User: This site on an Xre/MbcA/ParS-like toxin-binding domain-containing antitoxin from Nisaea is mostly helical, with greasy side chains close to charged ones. How can a 117-residue nanobody satisfy both?
Target: MSGGDSQSAGRFQRVKERKELTPVAVRTIAGLFDLWQVPAKTAAKLMNVDEGTWAAMSDGSWQGVLSVDQLERTSSLVALYRDMKEALDEDEADCWVTTGNANGPFRGKAPVDVMALGGLPVIQAVRRHVKTLQPELVS
Starting nanobody: QVQLVESGGGLVQAGGSLRLSCAASGIIVEDYRLAWYRQDPGKQRALVARIRTKGRTNYDDSVKGRFTISRDNAKNTVHLQMNSLKPEDTAVYYCNALDLENLDIYWGQGTQVTVSS

Folding the sequences together gives this model.
Amino acid sequence: MSGGDSQSAGRFQRVKERKELTPVAVRTIAGLFDLWQVPAKTAAKLMNVDEGTWAAMSDGSWQGVLSVDQLERTSSLVALYRDMKEALDEDEADCWVTTGNANGPFRGKAPVDVMALGGLPVIQAVRRHVKTLQPELVS
Amino acid sequence: QVQLVESGGGLVQAGGSLRLSCAASGIIVEDYRLAWYRQDPGKQRALVARIRTKGRTNYDDSVKGRFTISRDNAKNTVHLQMNSLKPEDTAVYYCNALDLENLDIYWGQGTQVTVSS
Repeated sequence: MSGGDSQSAGRFQRVKERKELTPVAVRTIAGLFDLWQVPAKTAAKLMNVDEGTWAAMSDGSWQGVLSVDQLERTSSLVALYRDMKEALDEDEADCWVTTGNANGPFRGKAPVDVMALGGLPVIQAVRRHVKTLQPELVS
Repeated sequence: QVQLVESGGGLVQAGGSLRLSCAASGIIVEDYRLAWYRQDPGKQRALVARIRTKGRTNYDDSVKGRFTISRDNAKNTVHLQMNSLKPEDTAVYYCNALDLENLDIYWGQGTQVTVSS
């Protein structure tokens, strides 16, 4: 999944491409939600699926194809993970999304819950917020 | 080819102990986040214990103080020491490894633990 693409090319529009990407995307997002210990109900909301579908995705039995929106959500959450590894140490990054956050955009809620409620636009906004946490100066 | 093979399960009386082992091939366990999960019939797998590459561990509240996860880098294995076992600990236990760089996740085939009263 590349960075820097806007909506100009309509990423993931081809069904054949989505079929090819779906197995690895599902495995990747399942691994990420396992690492972050995202509750199943929240994971389902983040992926815009019902809880039964999420259960099938997480255990590897799901035979569907992710939508354009769902692949964009996956790409953005993986990018968020990588941004967090740059901004936070391993232990902080492990629990950051599930820990209540007093900073203004989160108002005491866990970032994962805010993203689950708001969908892709909020996931992207959280990515932008995490980039402001990176050390701006060492010198 | 990544393979995780669990062993050490079985039948044990309440109050007893078991030591589960997971032998890994195709990965170097030192580089992975390793975990033990349990699965009850009809339910999703639930985290029991995990150990990260830097050695930090996390436990489900129901097993804290009774179970210990550890890694043996020389033997390329991960272990779960299960003490003070209760009938509620009866489940299939799975070894799990996660690549923190690319988020690839690997599972063993599971080992049955049965705790009799």

Model: It has to cover nonpolar surface without burying unpaired charges. All structures and binding outcomes here are computed predictions, not measurements. Numbering is sequential along each chain, not an antibody scheme. Each mutant carries swaps in the nanobody and is compared with the incumbent, the best design so far.

User: In CDR2, Arg52 forms salt bridges with target Glu90 and Asp94; in CDR3, Asn102 grazes target Thr28. Does p.Arg52Glu with p.Asn102Asp weaken the hold?

Model: Yes, the predicted hold is greatly reduced, and no reliable complex emerges. Glutamate facing two acids would likely be repelled, though the swaps are not separated.

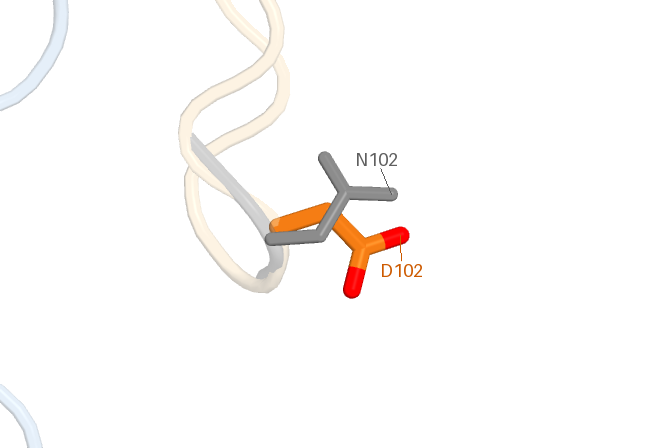
The p.Asn102Asp swap overlaid on the incumbent complex, old side chain gray and new orange, with no target residue (otherwise blue) near enough to draw. The close-ups each come from a single predicted structure, whose polar contacts are dashed; the text follows the consensus of the predictions, so the two can differ.

User: Leu103 in CDR3 nestles against target Thr28, Leu32 and Tyr81. How does p.Leu103Gly look?

Model: Poor: predicted binding deteriorates sharply, and the nanobody's placement becomes uncertain. Glycine probably leaves that largely nonpolar patch uncovered and loosens the loop.

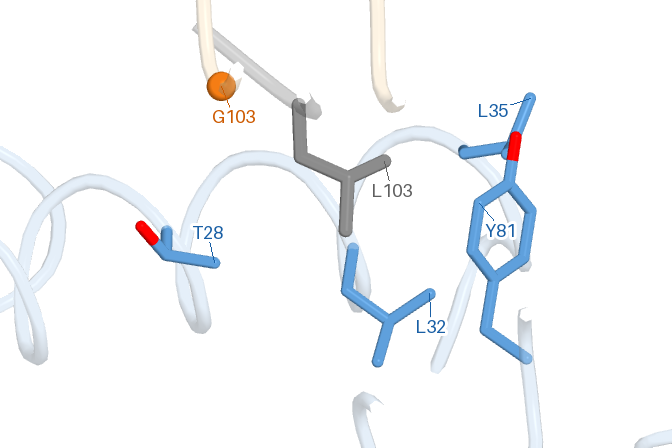
The p.Leu103Gly swap overlaid near target Thr28, Leu32, Leu35 and Tyr81.

User: Arg50 in CDR2 hydrogen-bonds to the target's Leu35 backbone and pairs with its Asp94. Leu98 in CDR3 rests on target Gly31 and Leu35. Characterise p.Arg50Ile with p.Leu98Tyr.

Model: Very unfavourable: modelled binding suffers, with no trustworthy arrangement. Isoleucine cannot make arginine's polar bonds, and tyrosine may crowd the helix; either could be responsible.

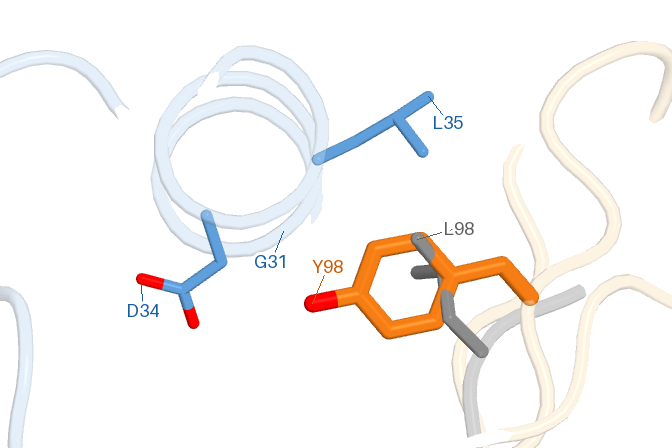
The p.Leu98Tyr swap beside target Gly31, Asp34 and Leu35.

User: Lys54 in CDR2 lies against target Glu90 in a salt bridge. Does p.Lys54Arg lose or gain affinity?

Model: Neither, by prediction, so the incumbent stays. Arginine keeps the salt bridge, suggesting that either positive side chain serves.

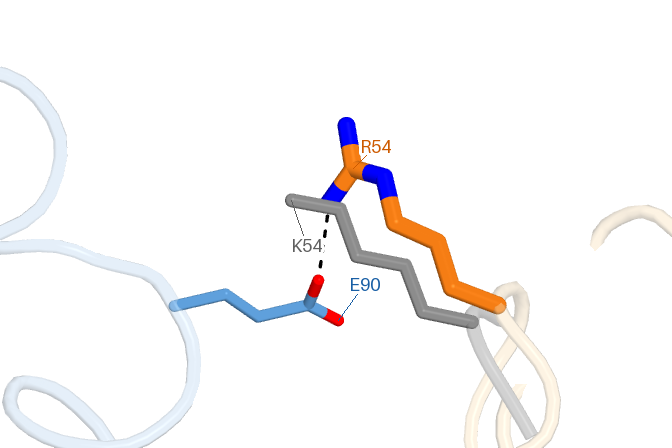
The p.Lys54Arg swap beside target Glu90.

User: Is p.Lys54Arg with p.Leu103Met a stronger or weaker binder? That changes both the lysine at target Glu90 and the leucine at target Thr28, Leu32 and Tyr81.

Model: A much weaker one in the model, with no dependable placement. Since p.Lys54Arg alone is neutral, suspicion falls on the methionine.

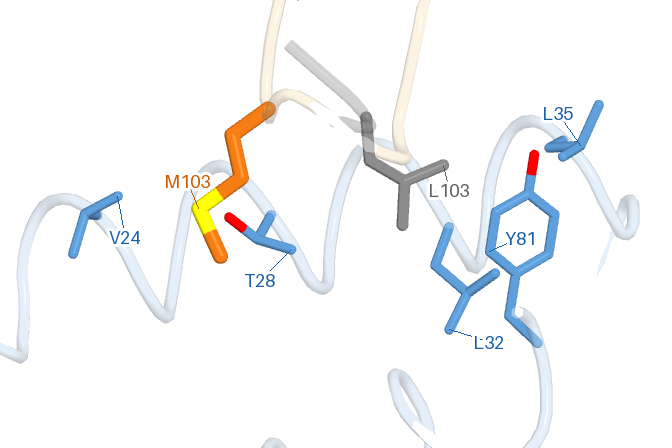
The p.Leu103Met swap overlaid near target Thr28, Leu32 and Tyr81.

User: Arg33 in CDR1 pairs with target Asp34, while Leu98 covers target Gly31 and Leu35. Evaluate p.Arg33Pro with p.Leu98Tyr.

Model: It is predicted to underperform the incumbent badly, and the complex is unresolved. Proline may distort CDR1. Tyrosine at 98 recurs in a large loss, but never appears alone.

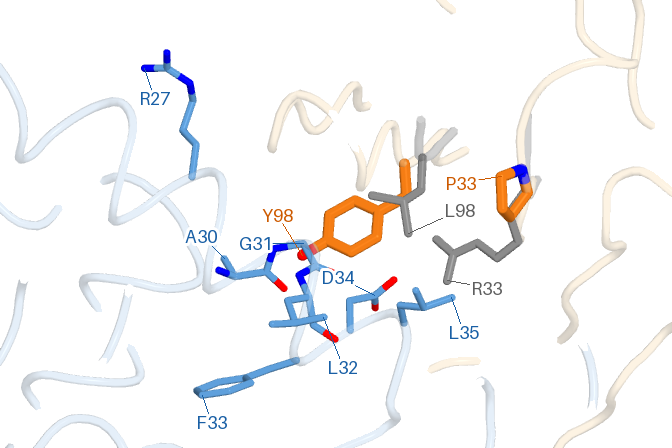
The p.Arg33Pro and p.Leu98Tyr swaps overlaid near target Gly31, Asp34 and Leu35.

User: Does p.Leu103Ile, an isomer of the leucine touching target Thr28, Leu32 and Tyr81, reduce the hold?

Model: Yes, the computed hold drops steeply, leaving no credible docking. Isoleucine is similarly greasy but branches nearer the backbone, so shape seems to matter.

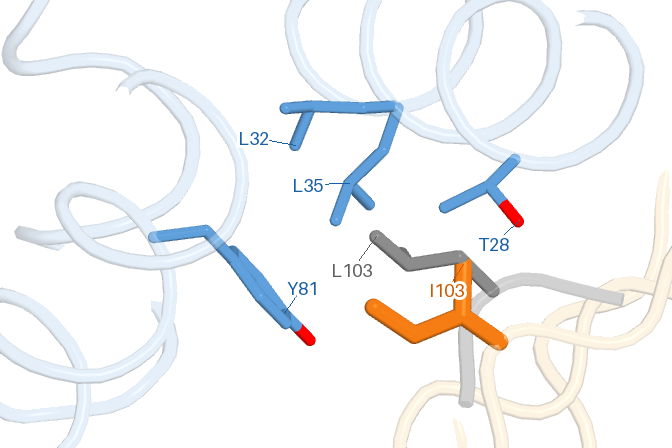
The p.Leu103Ile swap overlaid near target Thr28, Leu32, Leu35 and Tyr81.

User: How does p.Leu103Met look by itself, replacing the same contacts with target Thr28, Leu32 and Tyr81?

Model: Poor: expected binding deteriorates greatly, again without a settled complex. Methionine alone is thus enough to account for the loss seen with p.Lys54Arg. Its flexible, unbranched chain may fill the space less well than leucine's forked tip.

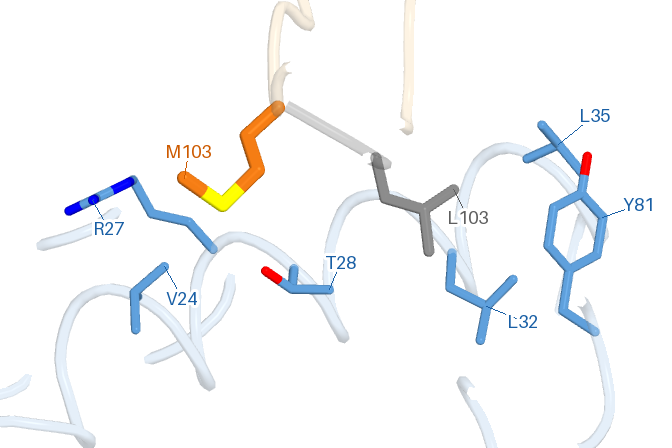
The p.Leu103Met swap beside target Thr28, Leu32, Leu35 and Tyr81.

User: In CDR3, Asp104 has no lasting target contact, and Ile105 leans on target Gly31 and Asp34. Characterise p.Asp104Trp with p.Ile105Lys.

Model: Favourable: predicted binding improves, and this mutant becomes the incumbent. Trp104 covers target Val24, Arg27 and Thr28, hydrogen-bonding to the last. Lys105 keeps isoleucine's contacts and adds a backbone hydrogen bond to target Arg27. Meanwhile, binder Arg33 trades target Asp34 for Glu90 and Asp94, and binder Leu100 leaves target Leu35. Broader coverage of the helix plausibly helps, but neither swap is isolated.

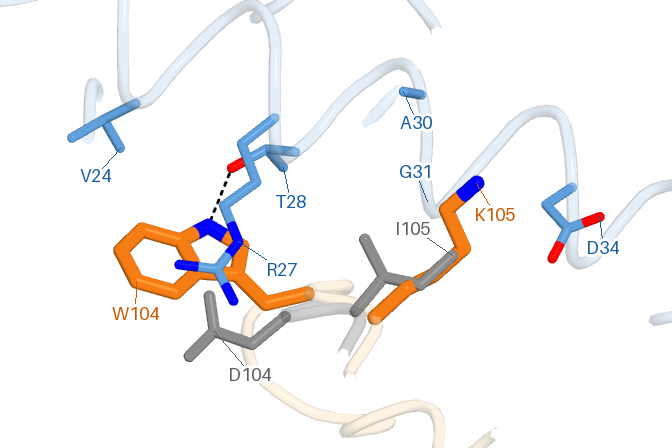
The p.Asp104Trp and p.Ile105Lys swaps beside target Val24, Arg27, Thr28, Gly31 and Asp34.

User: Arg33 now pairs with target Glu90 and Asp94, and Lys105 meets target Arg27, Gly31 and Asp34. Does p.Arg33Glu with p.Lys105Tyr lose or gain affinity?

Model: It loses a great deal of predicted affinity, and no binding mode is convincing. Glutamate would face acids, while tyrosine removes a positive charge near target Asp34. Either or both may hurt.

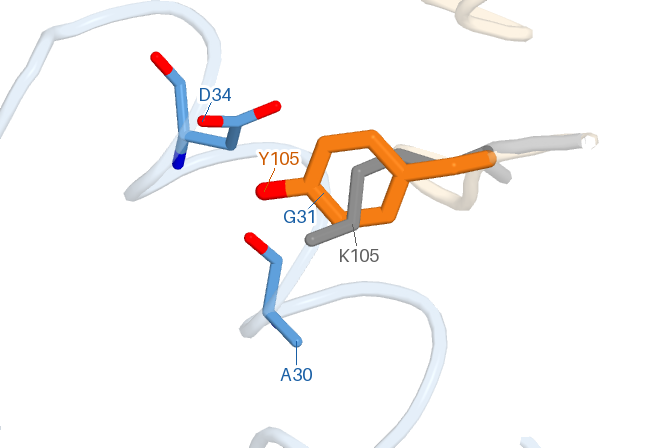
The p.Lys105Tyr swap overlaid near target Ala30, Gly31 and Asp34.

User: Leu98 still sits on target Gly31 and Leu35. Is p.Leu98Met stronger or weaker?

Model: Weaker, as modelled. Methionine touches the same residues, but binder Arg50 loses its hydrogen bond to the target's Leu35 backbone. The longer side chain may disturb that neighbouring bond.

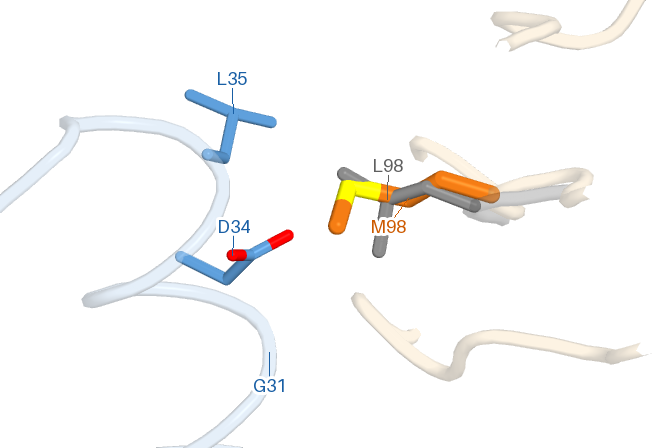
The p.Leu98Met swap beside target Gly31, Asp34 and Leu35.

User: Arg56 in CDR2 lies against target Asp91 in a salt bridge. Leu103 now reaches target Val78 as well as Thr28, Leu32 and Tyr81. Evaluate p.Arg56Lys with p.Leu103Lys.

Model: It probably falls far short of the incumbent, with no reliable predicted complex. Position 56 keeps its charge, so a charge in the greasy patch at 103 is the likelier problem, though untested alone.

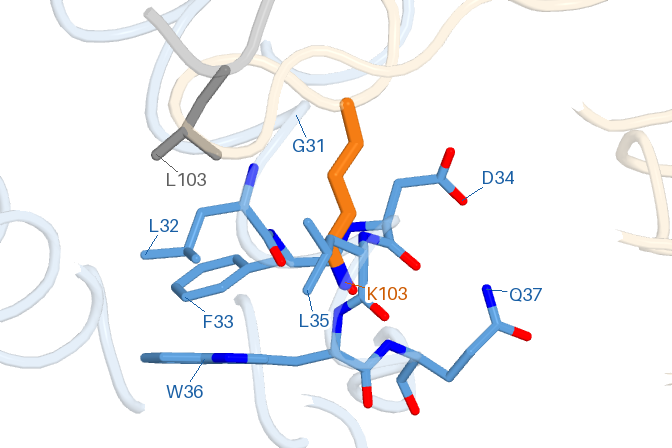
The p.Leu103Lys swap overlaid near target Gly31, Leu32, Asp34 and Leu35.

User: Leu100 in CDR3 hydrogen-bonds through its backbone to target Tyr81. Does p.Leu100Thr reduce the hold?

Model: No, the predicted hold is about the same, and the incumbent stays. Threonine keeps that bond, and binder Arg33 gains contact with target Leu35. A backbone interaction presumably cares little about this change of side chain.

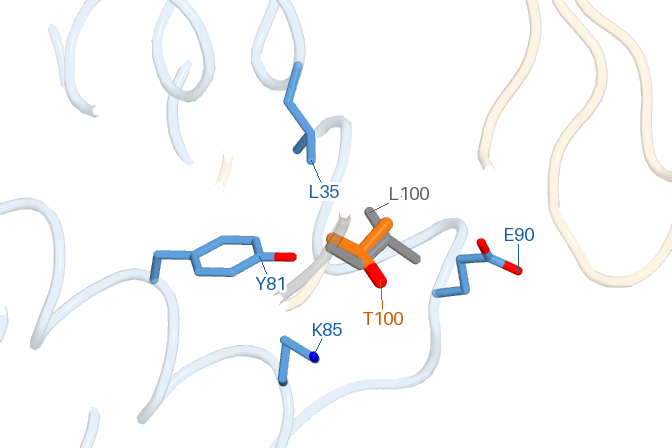
The p.Leu100Thr swap beside target Leu35, Tyr81, Lys85 and Glu90.

User: Arg52 currently pairs with target Asp91 and Asp94, and Leu103 touches target Thr28, Leu32, Val78 and Tyr81. How does p.Arg52Asn with p.Leu103Ile look?

Model: Poor: computed binding deteriorates greatly. Asn52 touches target Glu90 and hydrogen-bonds to Asp91, but cannot form salt bridges. Ile103 keeps leucine's partners and adds target Gly31, while binder Leu98 loses Gly31 and binder Trp104 loses target Val24 and its hydrogen bond to Thr28. Both lost charge and a shifted CDR3 may contribute; isoleucine alone already fares badly in the starting design.

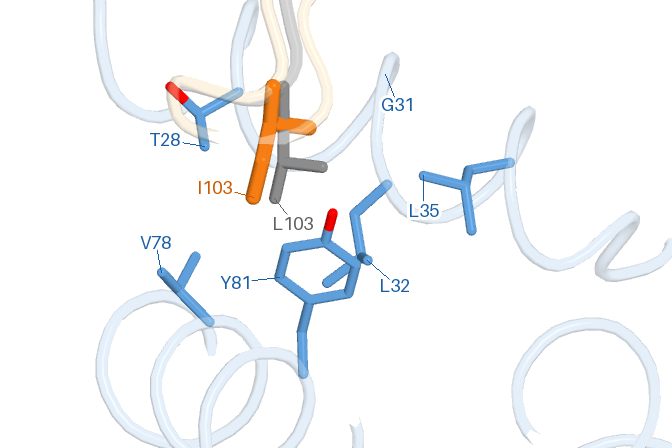
The p.Leu103Ile swap beside target Thr28, Gly31, Leu32, Val78 and Tyr81.

User: Glu101 in CDR3 pairs with target Lys85, and Trp104 covers target Val24, Arg27 and Thr28. Characterise p.Glu101Asp with p.Trp104Phe.

Model: Favourable: modelled binding improves, making this the incumbent. Asp101 keeps the salt bridge, and Phe104 keeps target Val24 and Arg27 but gives up Thr28. Binder Thr53 gains a backbone hydrogen bond to target Glu90, while binder Leu103 loses target Val78. These contacts do not clearly explain the gain, and neither swap can take sole credit.

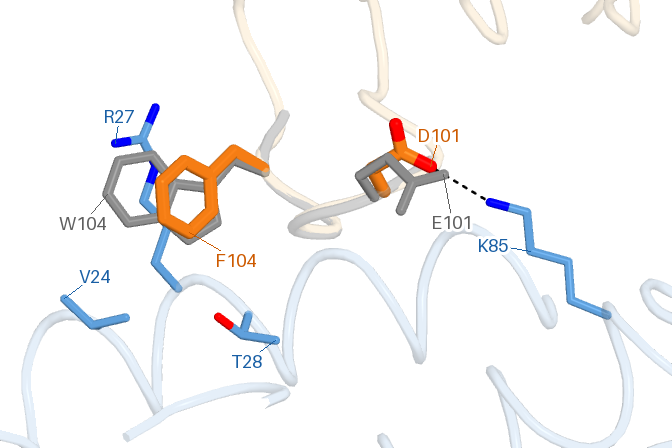
The p.Glu101Asp and p.Trp104Phe swaps beside target Val24, Arg27, Thr28 and Lys85.

User: Arg33 still forms salt bridges with target Glu90 and Asp94. Does p.Arg33Leu lose or gain affinity?

Model: It gains predicted affinity and becomes the incumbent, although Leu33 only brushes target Leu35. Binder Arg52 switches from target Asp91 to Glu90, binder Leu100 regains target Leu35, and binder Thr53 loses its backbone bond to Glu90. Perhaps the two arginines were competing for the same acids, and removing one lets the other settle.

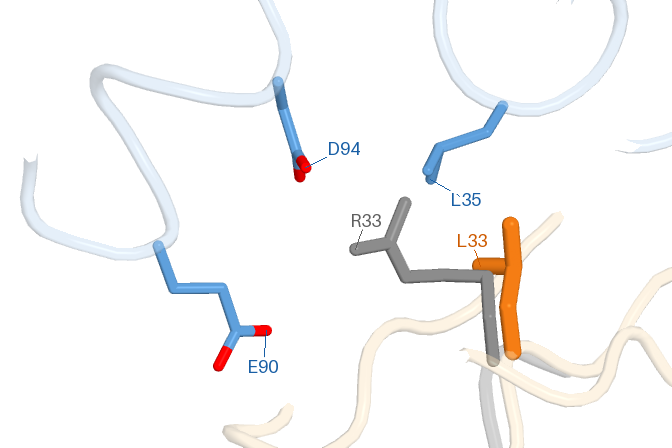
The p.Arg33Leu swap beside target Leu35, Glu90 and Asp94.

User: Arg52 now lies against target Glu90 and Asp94, pairing with both, and Tyr106 in CDR3 skims target Arg27. Is p.Arg52Leu with p.Tyr106Asn stronger or weaker?

Model: Far weaker by prediction, with the docking in doubt. Leucine cannot balance those acids, which is the likely cost, though losing the tyrosine could also affect the loop.

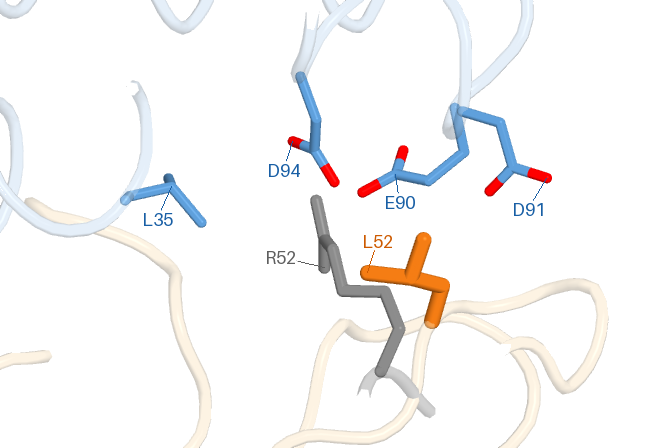
The p.Arg52Leu swap beside target Leu35, Glu90, Asp91 and Asp94.

User: Leu33 makes glancing contact with target Leu35, and Leu103 presses on target Thr28, Leu32 and Tyr81. Evaluate p.Leu33Asn with p.Leu103Pro.

Model: It is expected to underperform the incumbent severely, and yields no believable complex. Proline shortens the side chain and constrains the backbone at an already sensitive position; asparagine's share is unknown.

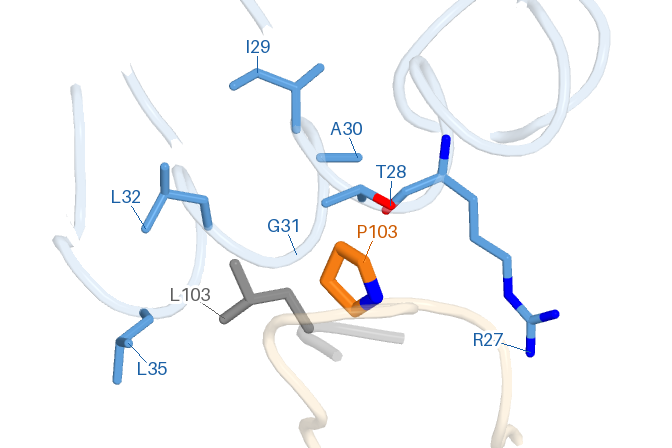
The p.Leu103Pro swap overlaid near target Thr28, Gly31, Leu32 and Leu35.

User: Which design is best overall?

Model: The incumbent, which differs from the start by p.Arg33Leu, p.Glu101Asp, p.Asp104Phe and p.Ile105Lys. Its predicted binding is far better than the start's, and its interface is modelled with confidence.
Final nanobody: QVQLVESGGGLVQAGGSLRLSCAASGIIVEDYLLAWYRQDPGKQRALVARIRTKGRTNYDDSVKGRFTISRDNAKNTVHLQMNSLKPEDTAVYYCNALDLDNLFKYWGQGTQVTVSS

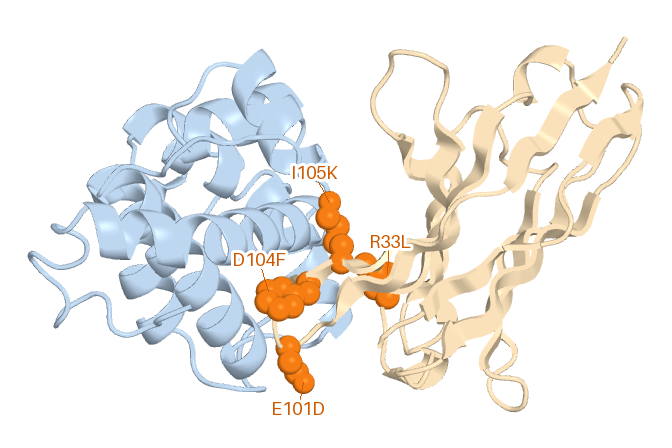
The whole final complex, target pale blue and nanobody pale orange, with side chains that differ from the start as orange spheres.

User: What does this target want from a binder?

Model: The predictions favour a closely fitted nonpolar centre with matched charges around it. Binder Leu103 sits against target Thr28, Leu32 and Tyr81, and binder Leu98 against Gly31 and Leu35. An aromatic ring at binder position 104 extends coverage to target Val24 and Arg27. Next to it, binder Lys105 lies along target Ala30 and Gly31, pairs with Asp34 and bonds through its backbone to Arg27.

On the polar side, they favour binder Arg52 facing target Glu90 and Asp94, binder Arg56 facing Asp91, and an acid at binder position 101 facing Lys85. Binder Arg50 and Thr53 add hydrogen bonds to the target's Leu35 backbone and Glu90, respectively. Binder position 54 accepts lysine or arginine, and 100 accepts leucine or threonine.

They disfavour replacing either central leucine, even conservatively, and every mutant lacking Arg52 fares badly, though each also carries another swap. Avoid putting acids opposite the target's acidic cluster, but do not simply add positive charge: at binder position 33, the predictions favour leucine over an arginine that makes salt bridges.